Scientist: The target is a bacterial DUF2203 family protein: MSDFQEKKYSIKEAEALIPGLKKDFEEIVELKKKLDDIGFDIVYGTFREGCSPNGTGSLPQDFLDFCGIIENNFHKVGILLRSLDEGIVDFPAKRGKDDVFITWIYPESKINYWYFPEEGYQEKKSIVDF

The starting antibody Fv, with its heavy chain (HC) and light chain (LC) each numbered sequentially, is: VH: EVQLVQSGAEVKKPGSSVKVSCKASGYLFTVFSINWVRQAPGQGLEWMGEIDPYSDETFYAQKFQGRVTITADKSTSTAYMELSSLRSEDTAVYYCARAFIFVRELSALSYWGQGTTVTVSS VL: DIQMTQSPSSLSASVGDRVTITCRISENVDDFLAWYQQKPGKAPKLLIYAADKLADGVPSRFSGSGSGTDFTLTISSLQPEDFATYYCQHNSYFPYTFGQGTKLEIK

Structure prediction before any mutation:
Amino acid sequence: MSDFQEKKYSIKEAEALIPGLKKDFEEIVELKKKLDDIGFDIVYGTFREGCSPNGTGSLPQDFLDFCGIIENNFHKVGILLRSLDEGIVDFPAKRGKDDVFITWIYPESKINYWYFPEEGYQEKKSIVDF
Amino acid sequence: EVQLVQSGAEVKKPGSSVKVSCKASGYLFTVFSINWVRQAPGQGLEWMGEIDPYSDETFYAQKFQGRVTITADKSTSTAYMELSSLRSEDTAVYYCARAFIFVRELSALSYWGQGTTVTVSS
Amino acid sequence: DIQMTQSPSSLSASVGDRVTITCRISENVDDFLAWYQQKPGKAPKLLIYAADKLADGVPSRFSGSGSGTDFTLTISSLQPEDFATYYCQHNSYFPYTFGQGTKLEIK
Repeated sequence: MSDFQEKKYSIKEAEALIPGLKKDFEEIVELKKKLDDIGFDIVYGTFREGCSPNGTGSLPQDFLDFCGIIENNFHKVGILLRSLDEGIVDFPAKRGKDDVFITWIYPESKINYWYFPEEGYQEKKSIVDF
Repeated sequence: EVQLVQSGAEVKKPGSSVKVSCKASGYLFTVFSINWVRQAPGQGLEWMGEIDPYSDETFYAQKFQGRVTITADKSTSTAYMELSSLRSEDTAVYYCARAFIFVRELSALSYWGQGTTVTVSS
Repeated sequence: DIQMTQSPSSLSASVGDRVTITCRISENVDDFLAWYQQKPGKAPKLLIYAADKLADGVPSRFSGSGSGTDFTLTISSLQPEDFATYYCQHNSYFPYTFGQGTKLEIK
């Protein structure tokens, strides 16, 4: 058993979360813009050279807020934020006995895709075939 | 500034254990995983395992399962790797490195410690 | 476990050359692939993450491409400081395996 999160989502459960995830994702994108504007690199969690206020290296509140949203609304509830740039969110799910991901793409109103983890996201299938 | 500062070089006998520390500073310790990677002389990089310091959940490469223990102390922002039942082939430089763990896209090893040389000889 | 093979294992090249290193992976890892540079006696340094995204502070002559099982690191015009060993690593599923490395030497 290698998985930390045991929560599996039905399509209905995942779709119920979409309004909240839309708000979360919009806030994440805005925080990322603010951080980019002040020269803060979210990959490294640090300011780029010459951008730190007064040279202190103190973490900006916008980064703390960014991390908080991801931790509380994604990590703790077993929802995987696959891509910030493309707005892709994976939910662990079951299709019969198989472990799969069902996938939401911002700003869609429904879950439209699923895929086998071992085949990868680019091999995603229409939810009609679920 | 992000820093990962590792403990100093060690010389060990076969059958003993070594515990290497990795002190983190300049970032939110619980937001990033700590990974341990080793490199034997003249060889490539070998991933040993990872800890999530928020949950204390660990994952180990199968080769090291049963011999490696990775821990984290949130109060000191320090991770530890302990390798037991040492053999001569465990002679290597041991690195800690961190990755952002909450977003799959960002999970590459962005910062590395300076490395700790462990020599296992009789 | 996912198996990773870099090609070539070693390579001799001149300053100014275009260099291509490949990483072939036994299972689909989507774009969860990183490239690292390592110089003798030093820790590895992240160059590329998410297959094609340049890490902060890395010169633009470095680029990554590919998805799924076939990935490429390209150095468009080799500089003296680029002579090093290069590693690919996936971070799709545990274990997070490295390729065996490609040593780039001056010709």

Every structure and outcome here reflects a computed view of the interface, with nothing measured in a lab.

What do HC Leu28Ile and LC Phe32Trp do?

Colleague: The design ranks worse than the start, which remains the running best. HC Leu28 rests against target Leu59 and Leu64, whereas isoleucine only grazes Leu64. Either ring at LC 32 lies against target Arg82. Lost hydrophobic contact is a plausible cause, though the tryptophan may contribute.

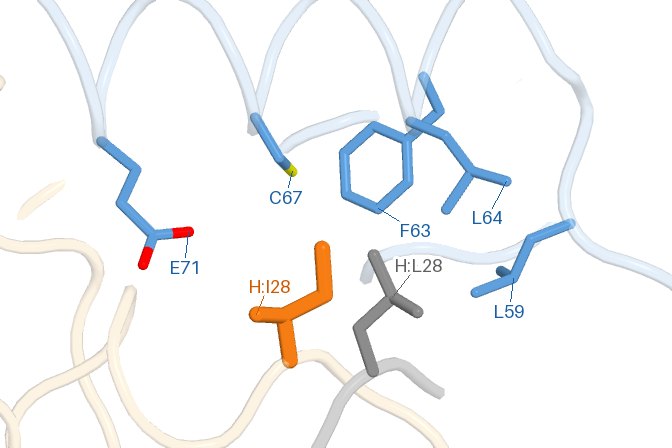
HC Leu28Ile, with the old side chain gray, the new one orange, and target residues including Leu59 and Leu64 blue. The close-ups each come from a single predicted structure, whose polar contacts are dashed; some don't hold up in repeat predictions, and the text doesn't count them.

Scientist: How about HC Phe100Arg with HC Ser110Asp?

Colleague: That also ranks worse. Arginine trades the ring's contact with target Phe66 for hydrogen bonds to the backbone of target Ile42 and Val43. Aspartate, like serine, touches target Tyr44. Elsewhere, LC Lys53 loses its salt bridge to target Asp85, so the new bonds may not repay the losses.

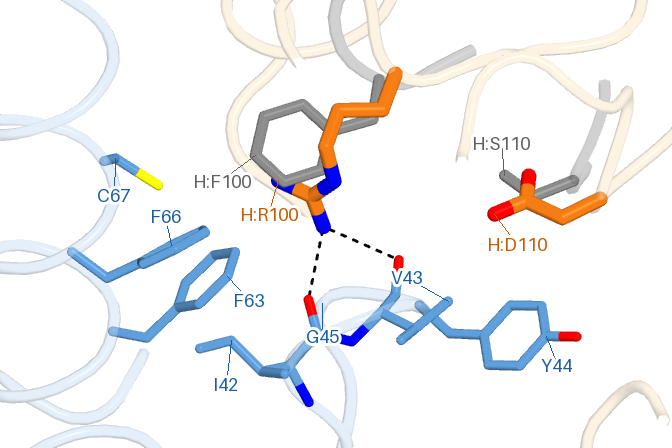
HC Phe100Arg and Ser110Asp with target Ile42, Val43, Tyr44 and Phe66.

Scientist: And HC Arg104Ala with HC Glu105Val?

Colleague: It ranks far worse. HC Arg104 lies against target Leu80 and pairs backbones with Leu81, while HC Glu105 touches target Ser83 and hydrogen-bonds to the Leu84 backbone. The edited design can't be placed reliably, so its contacts are unknown. I infer that this stretch of CDR-H3 anchors the antibody along the target strand.

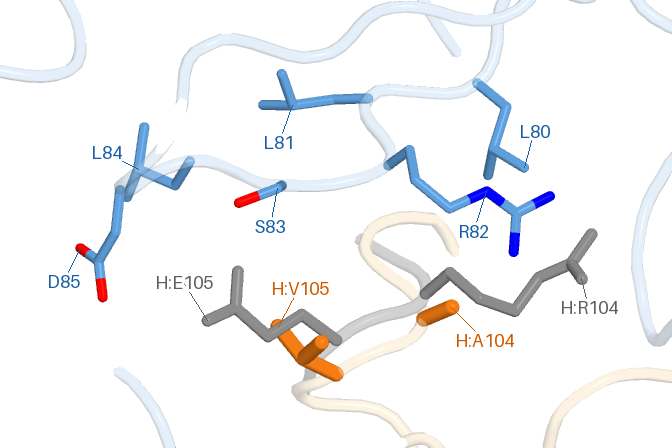
HC Arg104Ala and Glu105Val with target residues Leu80 through Asp85.

Scientist: What happens with HC Phe102Asp and LC Asp56Glu?

Colleague: The pair ranks worse. HC Asp102 hydrogen-bonds to target His75 and the Leu81 backbone, but gives up the ring's contacts with Ile70 and Glu71. LC Glu56 keeps the salt bridge to target Arg48 and stays near the like-charged Asp41. Removing nonpolar cover from the target helix may be the cost.

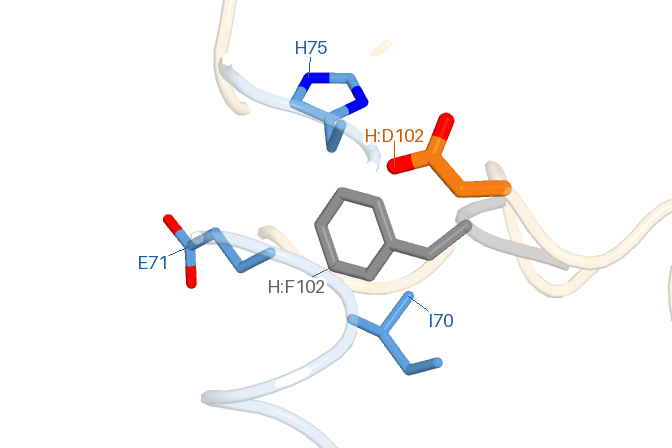
HC Phe102Asp with target Ile70, Glu71 and His75.

Scientist: What about HC Ser110Leu alone?

Colleague: It ranks about level with the start and isn't kept. Both side chains touch target Tyr44. Nearby, HC Phe100 gains contact with target Val43 and Tyr44, while HC Tyr54 loses its hydrogen bond to target Lys76. Extra bulk seems tolerated here but unrewarded.

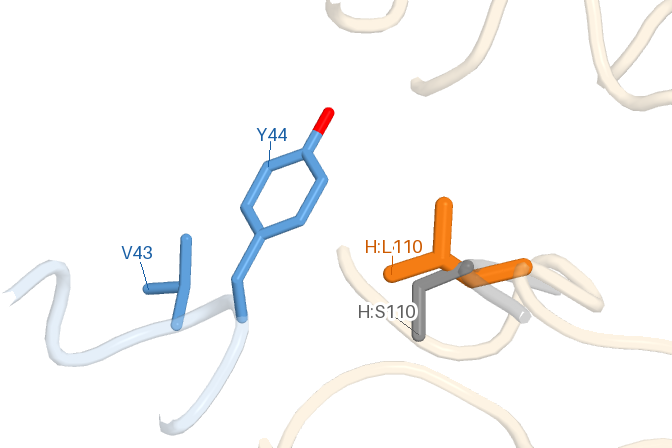
HC Ser110Leu with target Val43 and Tyr44.

Scientist: How do HC Asp52Asn and HC Tyr54Leu fare?

Colleague: They rank better, giving a new running best. HC Asp52 only brushes target His75, and asparagine has no consistent partner. Leucine keeps tyrosine's contact with target Glu71 but drops its hydrogen bond to Lys76. HC Arg104 also gains a salt bridge to target Asp3. The contacts don't show which edit helps.

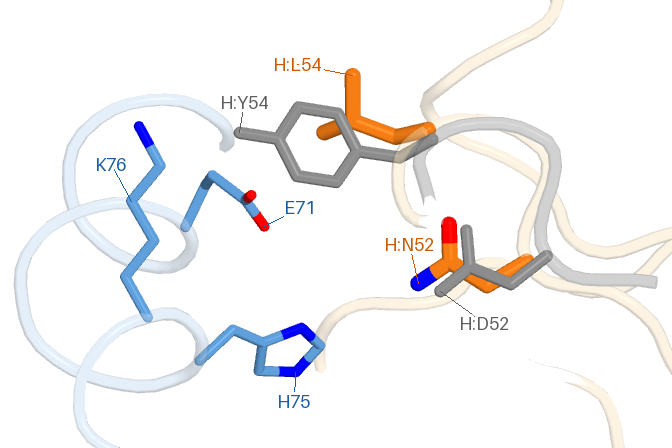
HC Asp52Asn and Tyr54Leu with target Glu71, His75 and Lys76.

Scientist: Building on that, what does HC Phe102Leu do?

Colleague: This single edit ranks better and is carried forward. Leucine touches the same target residues, Cys67, Ile70, Glu71 and His75, and its backbone now hydrogen-bonds to His75. LC Asp30 also picks up a salt bridge to target Arg82. A smaller hydrophobic side chain may let the loop settle more comfortably against the helix.

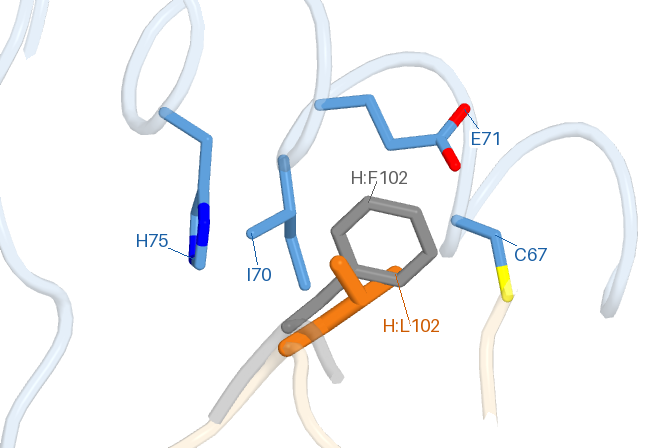
HC Phe102Leu with target Cys67, Ile70, Glu71 and His75.

Scientist: What of HC Leu102Phe, Val103Ile and Glu105Asp, plus LC Asp31Asn?

Colleague: Together they rank far worse. The first undoes a favorable edit, though its contacts look unchanged. HC Ile103 adds contact with target Phe66 and Ile70, and LC 31 has no stable partner either way. The shorter HC Asp105 loses hydrogen bonds to the backbone of target Leu84 and Asp85, so glutamate's reach may matter too.

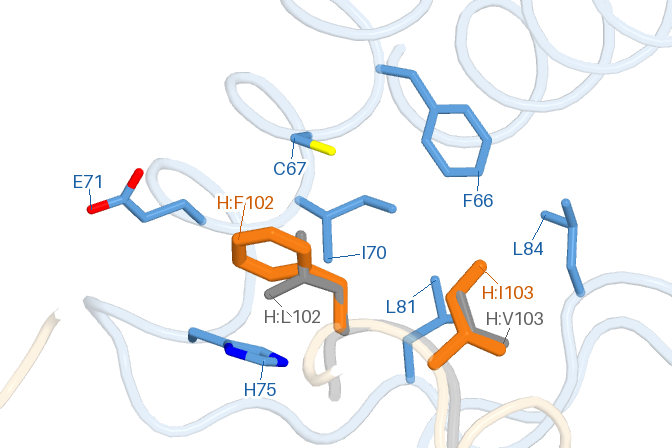
HC Leu102Phe and Val103Ile with target Phe66, Ile70, His75, Leu81 and Leu84.

Scientist: And HC Ser55Asp?

Colleague: The ranking is essentially unchanged, so serine stays. It merely skims target Ser2, and aspartate makes no lasting contact, which suggests a peripheral position.

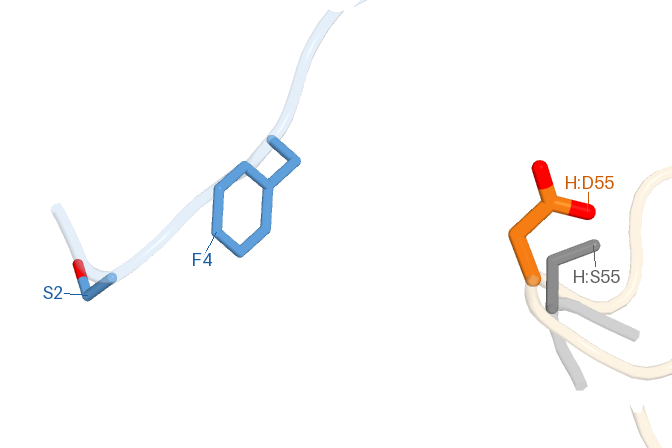
HC Ser55Asp with target Ser2 and Phe4.

Scientist: What comes of HC Ser110Asn with LC Ala55Gly and LC Ser92Tyr?

Colleague: The design ranks better, and all three join the running best. HC Asn110 keeps serine's hydrogen bond to the target Val43 backbone and its contact with Tyr44, while LC Gly55 largely lets go of that tyrosine. LC Ser92 has no regular partner, but Tyr92 leans on target Pro117 and hydrogen-bonds to its backbone. Aromatic rings pair well with proline, so this could explain the gain, although it isn't isolated.

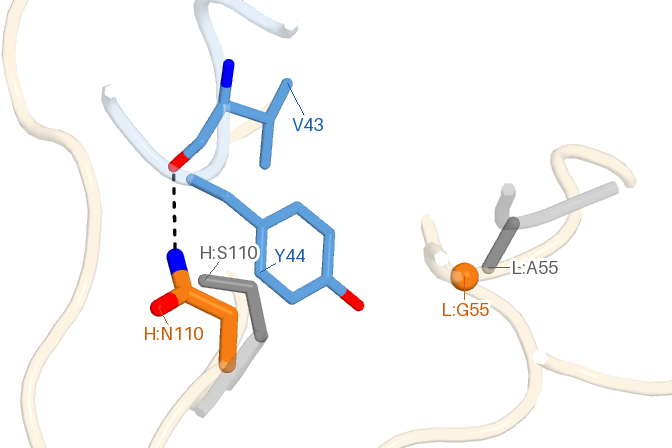
HC Ser110Asn and LC Ala55Gly with target Val43 and Tyr44.

Scientist: How about HC Leu102Ile and LC Tyr49Lys?

Colleague: That combination ranks far worse. Isoleucine keeps target Ile70, trades Cys67 for Phe66, and loses the backbone hydrogen bond to His75. LC Tyr49, a framework residue, sits against target Val43, which lysine hardly reaches. The antibody also shifts, and LC Lys53 loses its salt bridge to target Asp85. Either isoleucine's branching near the backbone or a charge beside a nonpolar patch could be responsible.

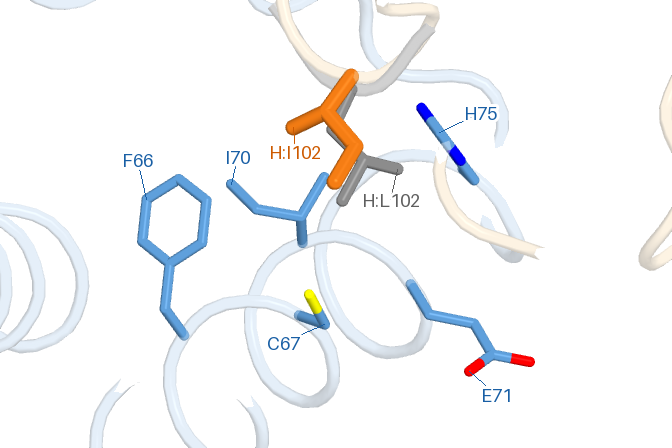
HC Leu102Ile with target Phe66, Cys67, Ile70 and His75.

Scientist: What does HC Ser55Asp do on the current running best?

Colleague: Again it ranks about the same and is left out. Serine's faint contacts with target Ser2 and Phe4 disappear, and aspartate finds no steady replacement.

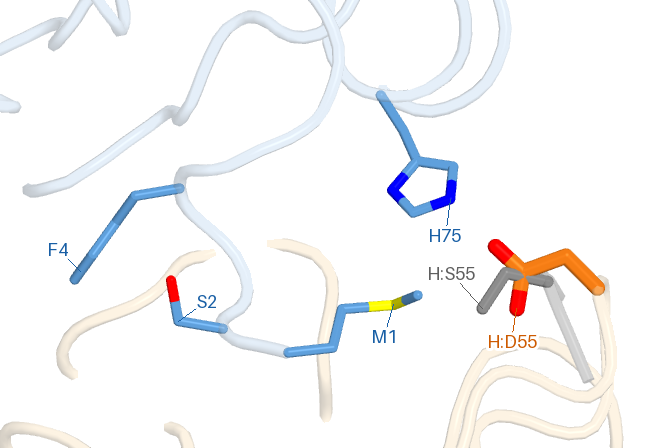
HC Ser55Asp with target Met1, Ser2, Phe4 and His75.

Scientist: And HC Leu28Ala, Leu54Phe, Ile101Gly and Leu106Asp?

Colleague: Those rank far worse. HC Ala28 retains only a light touch on target Leu59, while HC Phe54 meets target Glu71 more fully. HC Gly101 still grazes target His75, and HC Asp106 still contacts target Val43, but the antibody moves on the target. Glycine may loosen CDR-H3, and aspartate puts charge against a hydrophobic side chain, but no single edit can be blamed.

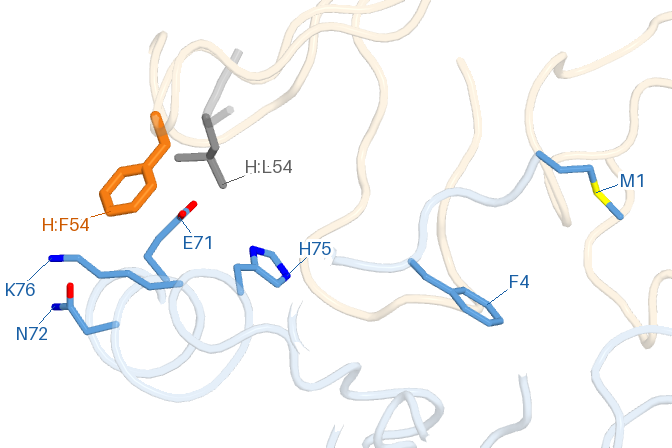
HC Leu54Phe with target Glu71, Asn72, His75 and Lys76.

Scientist: What about HC Ser55Asp, Val103Ile and Leu106Ala, with LC Asp31Asn?

Colleague: This ranks better, and all four are kept. HC Ile103 contacts target Leu84 where valine contacts Leu81, and HC Ala106 stays against target Val43. HC Asp55 loses serine's faint contacts, and LC Asn31 brushes target Arg82 as aspartate does. Elsewhere, LC Tyr93 gains contact with target Met1. Since HC Ser55Asp is neutral alone, a better CDR-H3 fit is plausible, but the contacts don't settle it. HC Val103Ile and LC Asp31Asn also appear in an earlier, far worse design, which points suspicion there toward HC Leu102Phe and Glu105Asp.

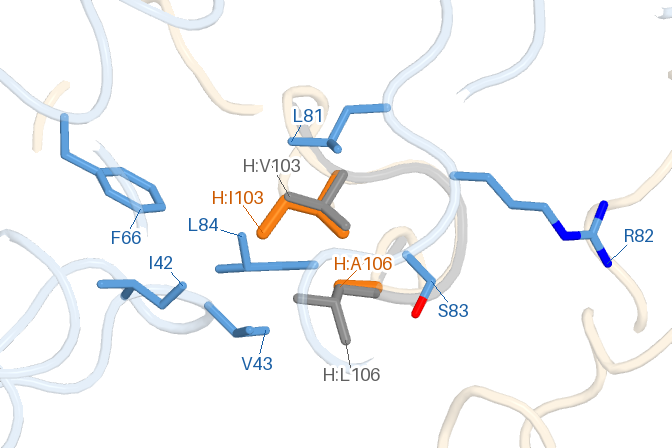
HC Val103Ile and Leu106Ala with target Val43, Leu81 and Leu84.

Scientist: Which design is best overall?

Colleague: That last one, which ranks far better than the start and has a confidently predicted interface: VH: EVQLVQSGAEVKKPGSSVKVSCKASGYLFTVFSINWVRQAPGQGLEWMGEINPLDDETFYAQKFQGRVTITADKSTSTAYMELSSLRSEDTAVYYCARAFILIREASALNYWGQGTTVTVSS VL: DIQMTQSPSSLSASVGDRVTITCRISENVDNFLAWYQQKPGKAPKLLIYAADKLGDGVPSRFSGSGSGTDFTLTISSLQPEDFATYYCQHNYYFPYTFGQGTKLEIK

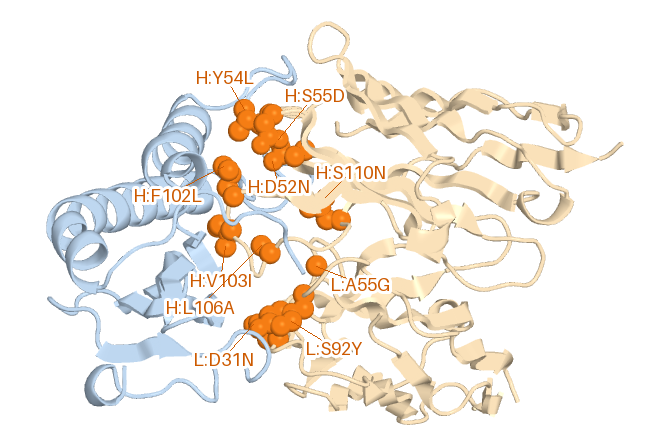
The final complex, with the target pale blue, the antibody pale orange, and side chains that differ from the start as orange spheres.

Scientist: So what does this target want from a binder?

Colleague: The predictions favor a CDR-H3 that follows the target strand, with HC Arg104 and Glu105 pairing backbones with target Leu81 and Arg82. Nonpolar side chains flank them: HC Leu102 on the target helix at Cys67 and Ile70, HC Ile103 on target Leu84, and HC Ala106 on target Val43. Leucine over phenylalanine at HC 102 is the only gain traced to a single edit.

Around target Val43 and Tyr44, the favored design places aromatic rings, HC Phe32, HC Phe100 and LC Tyr49, while HC Arg98 and Asn110 hydrogen-bond to the target backbone. LC Asp30 and Lys53 supply opposite charges for target Arg82 and Asp85, and LC Tyr92 reaches target Pro117.

The warnings come from combined edits, so they are less certain. The predictions disfavor shortening HC 104 and 105, putting charge at HC 100, 102 or 106 or LC 49, isoleucine at HC 102, glycine at HC 101, and replacing HC Leu28 with isoleucine or alanine. On their own, aspartate at HC 55 and leucine at HC 110 bring no predicted benefit.